# Designing a nanobody against ferrous iron transport protein A

The target was ferrous iron transport protein A from Dubosiella newyorkensis, or possibly one domain of it: MPLSFCKVDVVYPIEKITGKDSMRTHLRNLGIVEGESIVIKNAIQKNLIVEIKGIRIALDATLAQRIMVGKEIQ

The starting binder was a 116-residue nanobody: QLQLVESGGGLVQAGGSLRLSCTASGSTDTMGWFRQGPGKEREFVAYIHLSPSSTYYADSVKGRFTISRDNAKNTLYLQMNSLKSEDTAVYYCAASQSGEILTHVWGKGTRVTVSS

In silico complex, binder last:
């Protein structure tokens, strides 16, 4: 499921990161990798504020739409 | 305003095939399919990005369903093969609206019934 369809404040596992190698490398450098958990904290127009390993990161729509998540973690 | 119209739903025997279509009234960068079975939450089926082109499938449909798009027609397709009774649902087309990351457009859905 694309990250943009996820619920706010719900934990999801990252299953796949798509897109050009430069985008995937940039996301990896931010700690956004397959197998990690991600939470949406806020959304402001074209930006998502996400939490990874307790750190909040701002993602623009171009980066955010490359993150595919699995079923929510209860 | 972007509008999405699904078609191609119907009744089909288990093991059969069906092709769904979704026509968009305007350009969109990403499109996908979701479904809602009886008494279930809406779940992800498949998603397609245009540039660079990539597809992504839910595990439950991988290898059986194929998402594709005809950009000239602004039409999204879902080819469903080897249908199972578990695939019975209302299938929804979804797209992201330009400029807003958590705002999505949904079609009204098309019903697929798989009889055993």
């Amino acid at each position: 499921m694309p990250l943009s369809f996820c619920k706010v404040d719900v934990v999801y596992p990252i299953e796949k990161i798509t897109g050009k190698d430069s985008m995937r490398t940039h996301l990896r450098n931010l700690g956004i990798v397959e197998g990690e958990s991600i939470v949406i904290k806020n959304a402001i127009q074209k930006n998502l504020i996400v939490e990874i390993k307790g750190i909040r990161i701002a993602l623009d729509a171009t980066l955010a739409q490359r993150i595919m998540v699995g079923k929510e973690i209860q | 305003q972007l509008q999405l119209v699904e078609s191609g739903g119907g009744l089909v025997q288990a093991g059969g095939s069906l092709r769904l279509s979704c026509t968009a009234s305007g350009s969109t960068d990403t499109m996908g399919w979701f479904r809602q079975g009886p008494g279930k939450e809406r779940e992800f089926v498949a998603y397609i990005h245009l540039s660079p082109s990539s597809t992504y499938y839910a595990d439950s449909v991988k290898g059986r369903f194929t998402i594709s798009r005809d950009n000239a027609k602004n039409t999204l397709y879902l080819q469903m093969n080897s249908l199972k009774s578990e695939d019975t649902a209302v299938y929804y087309c979804a797209a992201s609206q330009s400029g807003e990351i958590l705002t999505h457009v949904w079609g009204k859905g098309t019903r697929v019934t798989v009889s055993s």

The site spanned the target's N-terminal region (Met1 to Phe5), a helix bearing Ala61, Gln65 and Arg66, and strand residues including Glu15, Lys16, Ala43, Leu48 and Met68. Numbering runs sequentially along each chain and follows no antibody scheme. Residues belong to the binder unless marked as the target's. All structures were modeled, so every effect on binding is a prediction, not a measurement.

## Round 1

Changing histidine 49 to asparagine, glutamate 100 to arginine, isoleucine 101 to leucine and histidine 104 to proline ranked far worse than the start, which remained the parent sequence, the best design so far. His49, Ile101 and His104 had hydrogen-bonded to the target backbone at Gln65, Gln45 and Ser4, respectively. The variant could not be placed reliably, leaving the cause unclear.

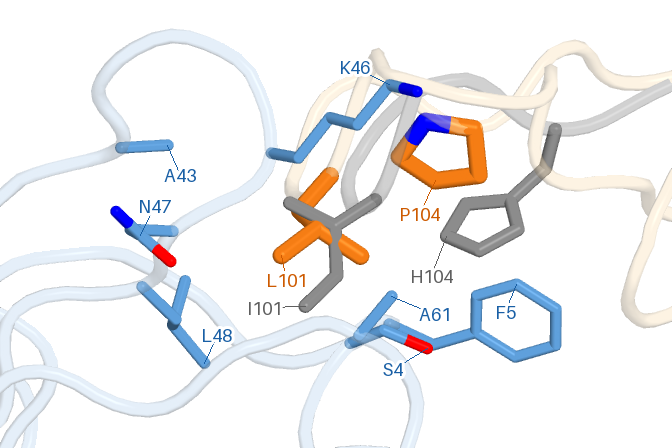
Isoleucine 101 to leucine and histidine 104 to proline near target Ser4, Phe5 and Leu48, with old side chains gray, new ones orange and target residues blue. These views use one predicted model apiece and draw its polar contacts as dashes; the description keeps to bonds found in a majority of the models.

## Round 2

Proline 52 to aspartate, isoleucine 101 to leucine and leucine 102 to isoleucine together ranked better and gave the new parent sequence. Pro52 had rested against target Gly19 and Lys20, whereas Asp52 formed a salt bridge with target Arg66. Leu101 lost the backbone bond to target Gln45, but it and Ile102 still covered the hydrophobic patch around target Leu48. Asp29 and Tyr47 gained hydrogen bonds to target Gln65. The charge pairing plausibly helped, though no change was tested alone.

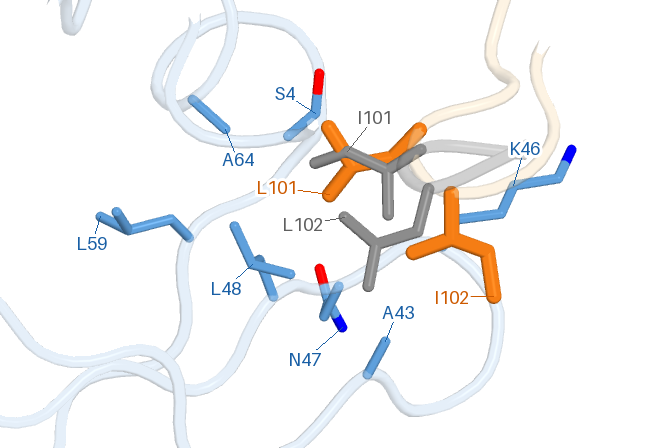
Isoleucine 101 to leucine and leucine 102 to isoleucine near target Ala43 and Leu48.

## Round 3

With tyrosine 47 to asparagine, serine 51 to glutamate, serine 54 to leucine and leucine 101 to methionine, the design ranked worse. The smaller Asn47 no longer reached target Met68 or the Gln65 backbone, and neither serine's replacement kept its hydrogen bond to target Arg66. Met101 packed much as leucine had.

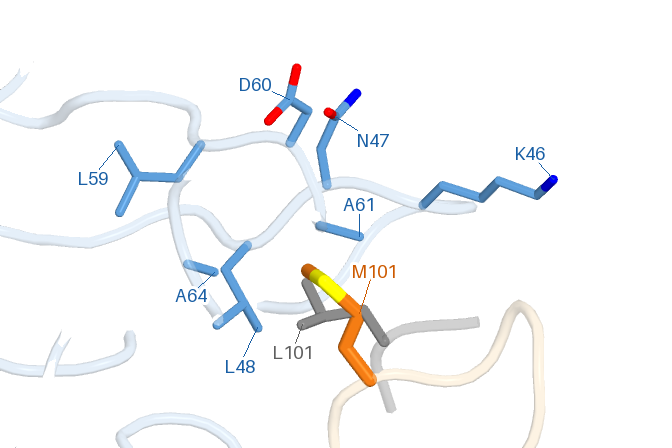
Leucine 101 to methionine near target Lys46, Leu48 and Ala61.

## Round 4

Threonine 30 to tyrosine, tyrosine 47 to phenylalanine, histidine 49 to isoleucine and tyrosine 56 to tryptophan left the ranking about level and were not kept. Tyr30 and Phe47 added packing against target Phe5, while hydrogen bonds to target Gln65 and Glu15 disappeared. Nonpolar gains may have offset polar losses.

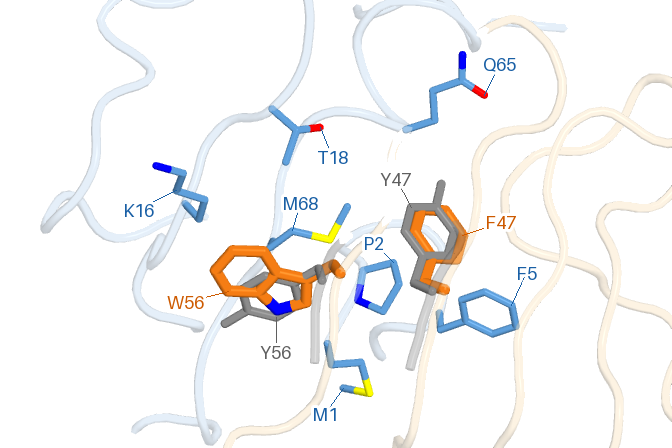
Tyrosine 56 to tryptophan and tyrosine 47 to phenylalanine near target Phe5, Lys16 and Met68.

## Round 5

A variant combining histidine 49 to asparagine, serine 51 to isoleucine and histidine 104 to proline ranked far worse. The binder shifted on the target. Asn49 still bonded to target Gln65, but Ile51 and Pro104 lost the hydrogen bonds to target Arg66 and Ser4, and Tyr56 lost its bond to target Glu15.

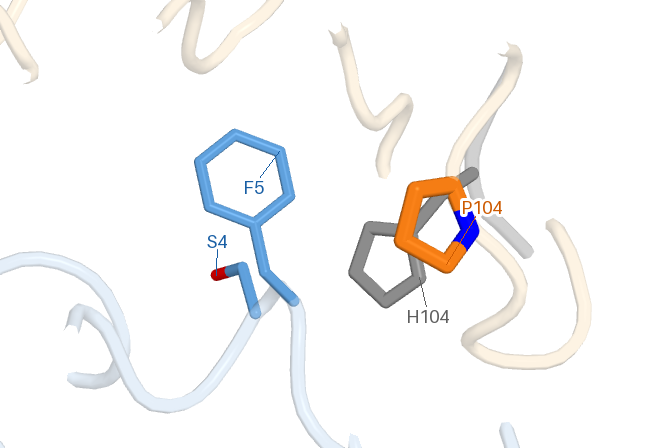
Histidine 104 to proline near target Ser4 and Phe5, with the old binder laid onto the new pose.

## Round 6

On its own, histidine 104 to proline ranked far worse. Proline still touched target Phe5, but it cannot donate a hydrogen bond, and both the bond and the packing with target Ser4 vanished. Losing those contacts without replacement probably explained the drop.

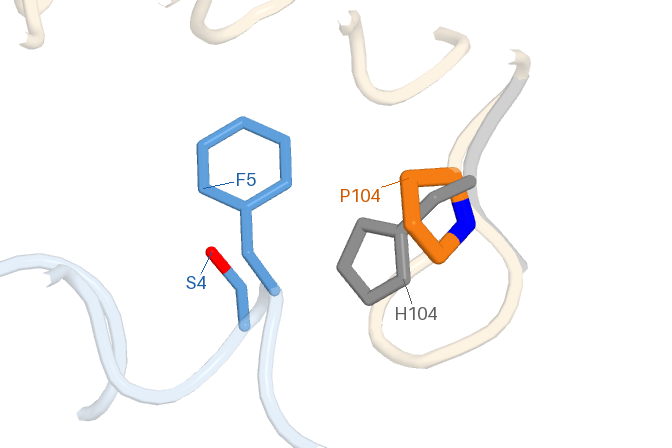
Histidine 104 to proline beside target Ser4 and Phe5, with the old binder superimposed on the new pose.

## Round 7

Histidine 49 to tyrosine, serine 54 to glutamine, tyrosine 56 to arginine and histidine 104 to methionine ranked far worse as a group. The old residues had hydrogen-bonded to target Gln65, Arg66, Glu15 and Ser4, respectively. No dependable model of the new complex emerged to show what replaced those contacts.

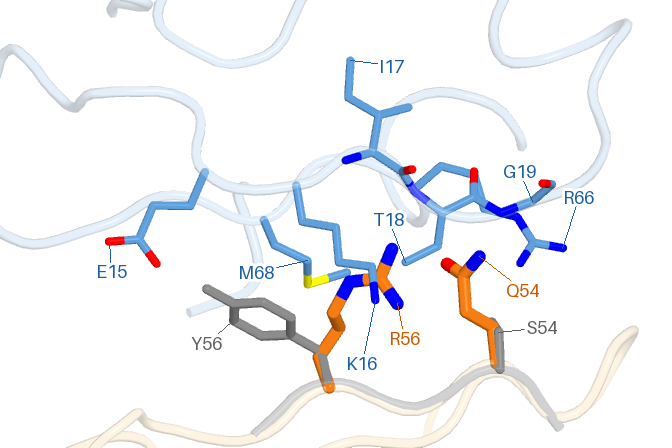
Tyrosine 56 to arginine and serine 54 to glutamine near target Glu15, Lys16 and Arg66, with the variant laid onto the earlier pose.

## Round 8

Changing histidine 49 to glutamine, glycine 99 to glutamine and leucine 101 to methionine produced a far worse ranking. Gln99 gained packing against target Lys46, and Gln49 kept a bond to target Gln65. However, target Arg66 lost its contact with binder position 49 and its bonds to binder Ser51 and Ser54, which may have outweighed the gain.

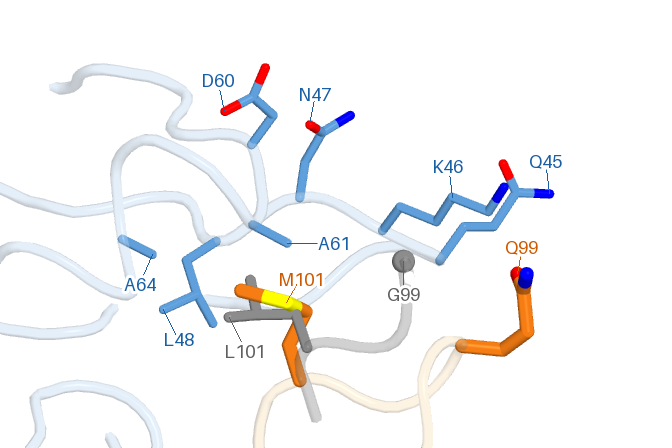
Leucine 101 to methionine and glycine 99 to glutamine near target Lys46, Leu48 and Ala61.

## Round 9

The single change of serine 96 to isoleucine ranked worse. Serine had only grazed target Gln65, whereas isoleucine lay against target Ser4, and His104 gained bonds to the nearby target backbone. But Asp29 and Thr30 let go of target Gln65, and Tyr56 lost its bond to target Glu15, suggesting that the extra bulk fitted poorly among these neighbors.

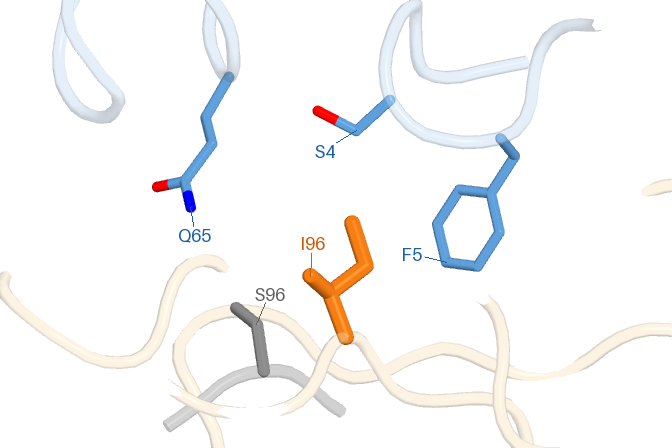
Serine 96 to isoleucine near target Ser4, Phe5 and Gln65.

## Round 10

Histidine 49 to glutamate ranked far worse. Glutamate still touched target Gln65 but lost the hydrogen bond to it and, despite its negative charge, the contact with target Arg66. A carboxylate left without a partner in the interface was probably costly.

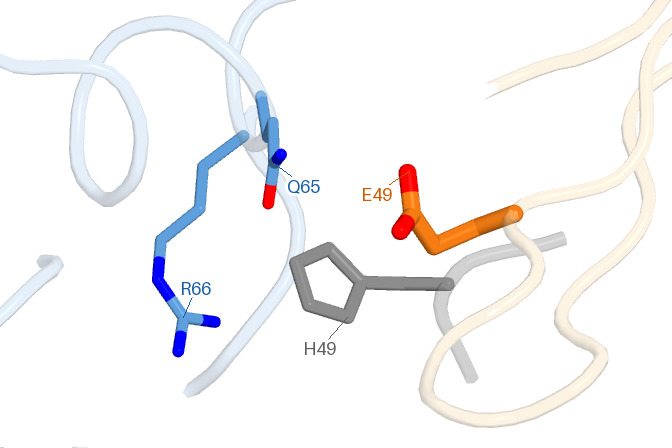
Histidine 49 to glutamate near target Gln65 and Arg66.

## Round 11

Changing tyrosine 56 to phenylalanine made the design rank worse. The ring stayed against target Lys16 and Met68, but without the hydroxyl it could not bond to target Glu15, the likely reason for the decline.

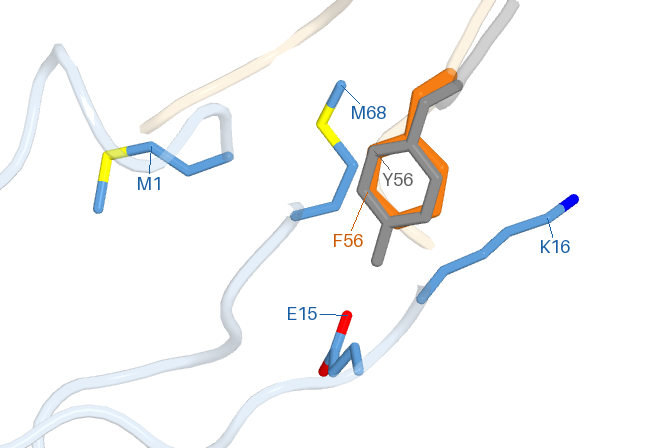
Tyrosine 56 to phenylalanine near target Glu15, Lys16 and Met68.

## Round 12

Aspartate 29 to glutamate ranked about the same and was not carried forward. The longer acid kept the hydrogen bond to target Gln65 and added packing there, so either length seemed acceptable.

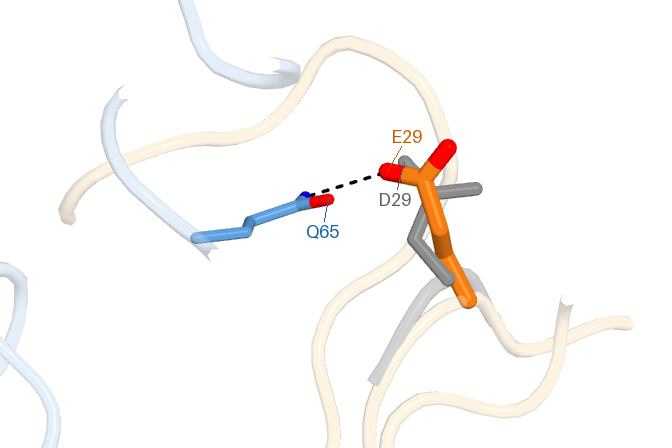
Aspartate 29 to glutamate beside target Gln65.

## Round 13

Together, aspartate 29 to glutamate, serine 51 to leucine, tyrosine 56 to phenylalanine and histidine 104 to asparagine ranked far worse. These positions lost their hydrogen bonds to target Gln65, Arg66, Glu15 and Ser4, respectively. Asn104 made no lasting contact and Trp106 came away from target Phe5, so the losses spanned the interface.

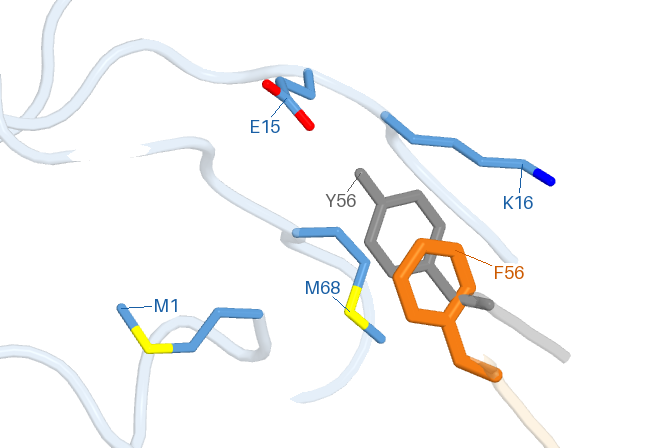
Tyrosine 56 to phenylalanine beside target Met1, Glu15, Lys16 and Met68.

## Round 14

With aspartate 52 to histidine alone, the design ranked far worse. The salt bridge to target Arg66 became an ordinary hydrogen bond, and Ser51 and Ser54 lost their bonds to that arginine. The negative charge probably held it against this binder loop.

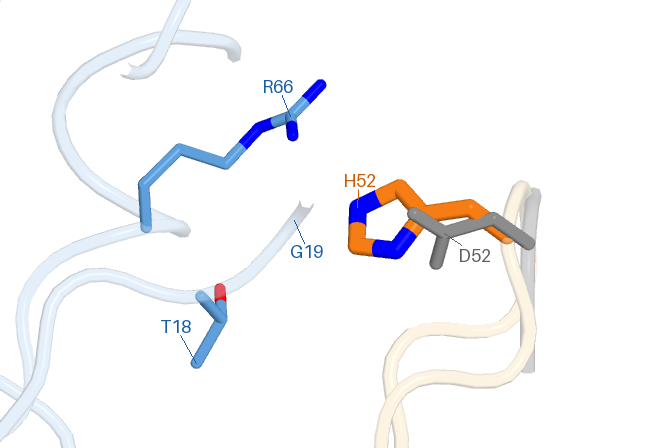
Aspartate 52 to histidine near target Thr18, Gly19 and Arg66.

## Round 15

Threonine 30 to glutamate, histidine 49 to asparagine, serine 96 to isoleucine and histidine 104 to proline ranked better together, and all entered the parent sequence. Glu30 kept threonine's packing against target Gln65 and added a hydrogen bond to target Ser4. Ile96 packed against target Ser4 and Phe5, Pro104 touched that same ring, and Asn49 kept a bond to target Gln65.

Ile96 and Pro104 had each lowered the ranking alone. Possibly proline made room for isoleucine, while Glu30 and Ile96 took over the contacts His104 had made with target Ser4.

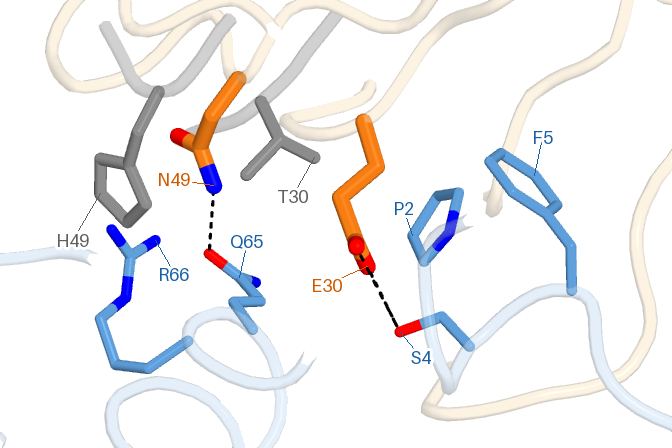
Threonine 30 to glutamate and histidine 49 to asparagine near target Ser4, Gln65 and Arg66.

## Round 16

Glutamine 97 to glutamate left the ranking essentially unchanged and was dropped. Neither residue made a persistent contact with the target.

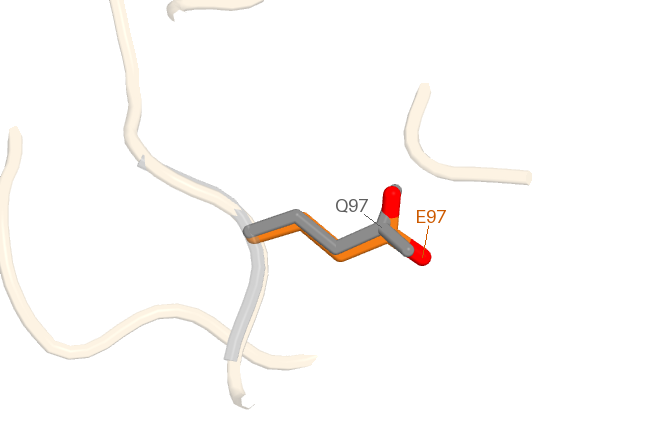
Glutamine 97 to glutamate, with no target residue close enough to draw.

## Round 17

Changing threonine 103 to asparagine ranked better and updated the parent sequence. Threonine had made no stable contact and asparagine only brushed target Ser4, so the contacts did not explain the gain.

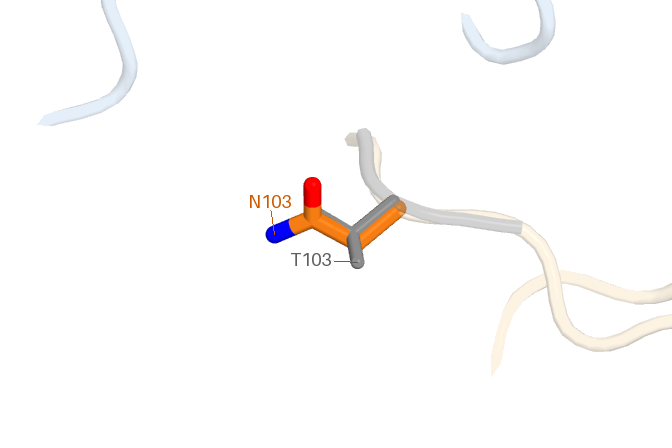
Threonine 103 to asparagine, with no target residue near enough to be shown.

## Round 18

Glutamate 30 to aspartate, alanine 94 to serine and leucine 101 to arginine ranked far worse. The shorter Asp30 lost the bond to target Ser4 and the packing against target Gln65. Ser94 and Arg101 kept most contacts, but placed a hydroxyl by target Phe5 and a charged residue by target Lys46 and Leu48. Any of these could have contributed.

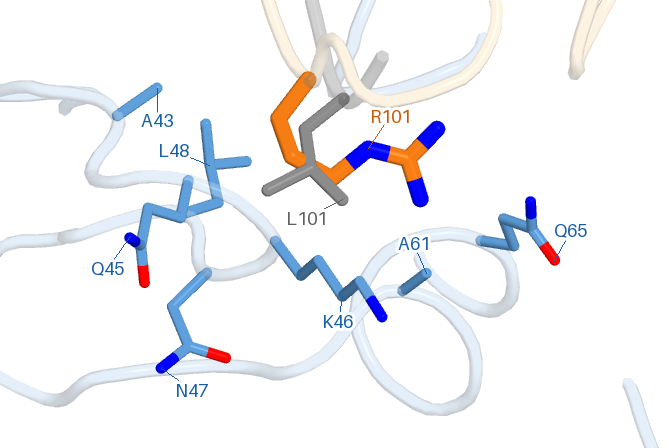
Leucine 101 to arginine near target Lys46, Leu48 and Ala61.

## Round 19

The combination of glutamate 30 to asparagine, asparagine 49 to histidine and isoleucine 96 to serine ranked far worse. His49 and Ser51 regained contact with target Arg66, but Asn30 and Ser96 gave up target Ser4 and nearly all contact with target Phe5. As in round 6, Pro104 apparently lacked neighbors to compensate for it.

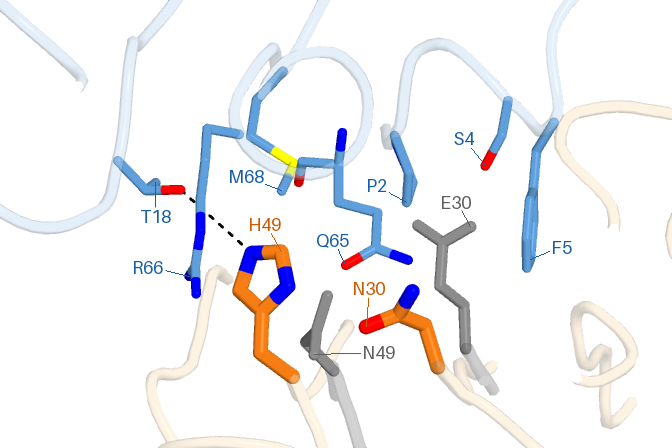
Asparagine 49 to histidine and glutamate 30 to asparagine near target Ser4, Phe5, Gln65 and Arg66.

## What the predictions favored

The best design came from round 17 and ranked far better than the start, with a confidently predicted interface: QLQLVESGGGLVQAGGSLRLSCTASGSTDEMGWFRQGPGKEREFVAYINLSDSSTYYADSVKGRFTISRDNAKNTLYLQMNSLKSEDTAVYYCAAIQSGELINPVWGKGTRVTVSS

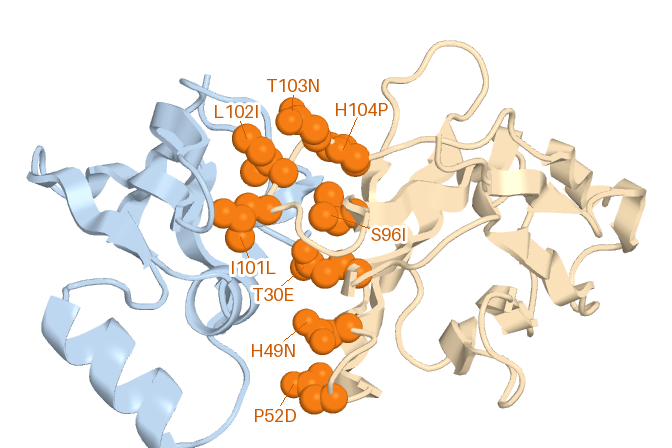
The final complex, with the target pale blue, the binder pale orange and side chains that differ from the start as orange spheres.

The predictions favored nonpolar cover over the target's hydrophobic patches. Binder Phe34, Phe44, Tyr47, Ala94, Ile96 and Pro104 surrounded target Met1, Pro2 and Phe5, while the aliphatic Leu101 and Ile102 covered target Leu48 and its neighbors.

Around this packing, they favored matched polar partners: an acid at binder position 52 for target Arg66, a tyrosine at 56 for target Glu15, a neutral hydrogen-bonding residue at 49 for target Gln65, and a glutamate at 30 long enough to reach target Ser4.

They disfavored an acid at binder position 49, removing the charge at 52 or the hydroxyl at 56, and giving up the hydrogen bond to target Ser4 without a substitute. Ile96 and Pro104 were favored only together and alongside Glu30 and Asn49, so these positions are best judged as a set.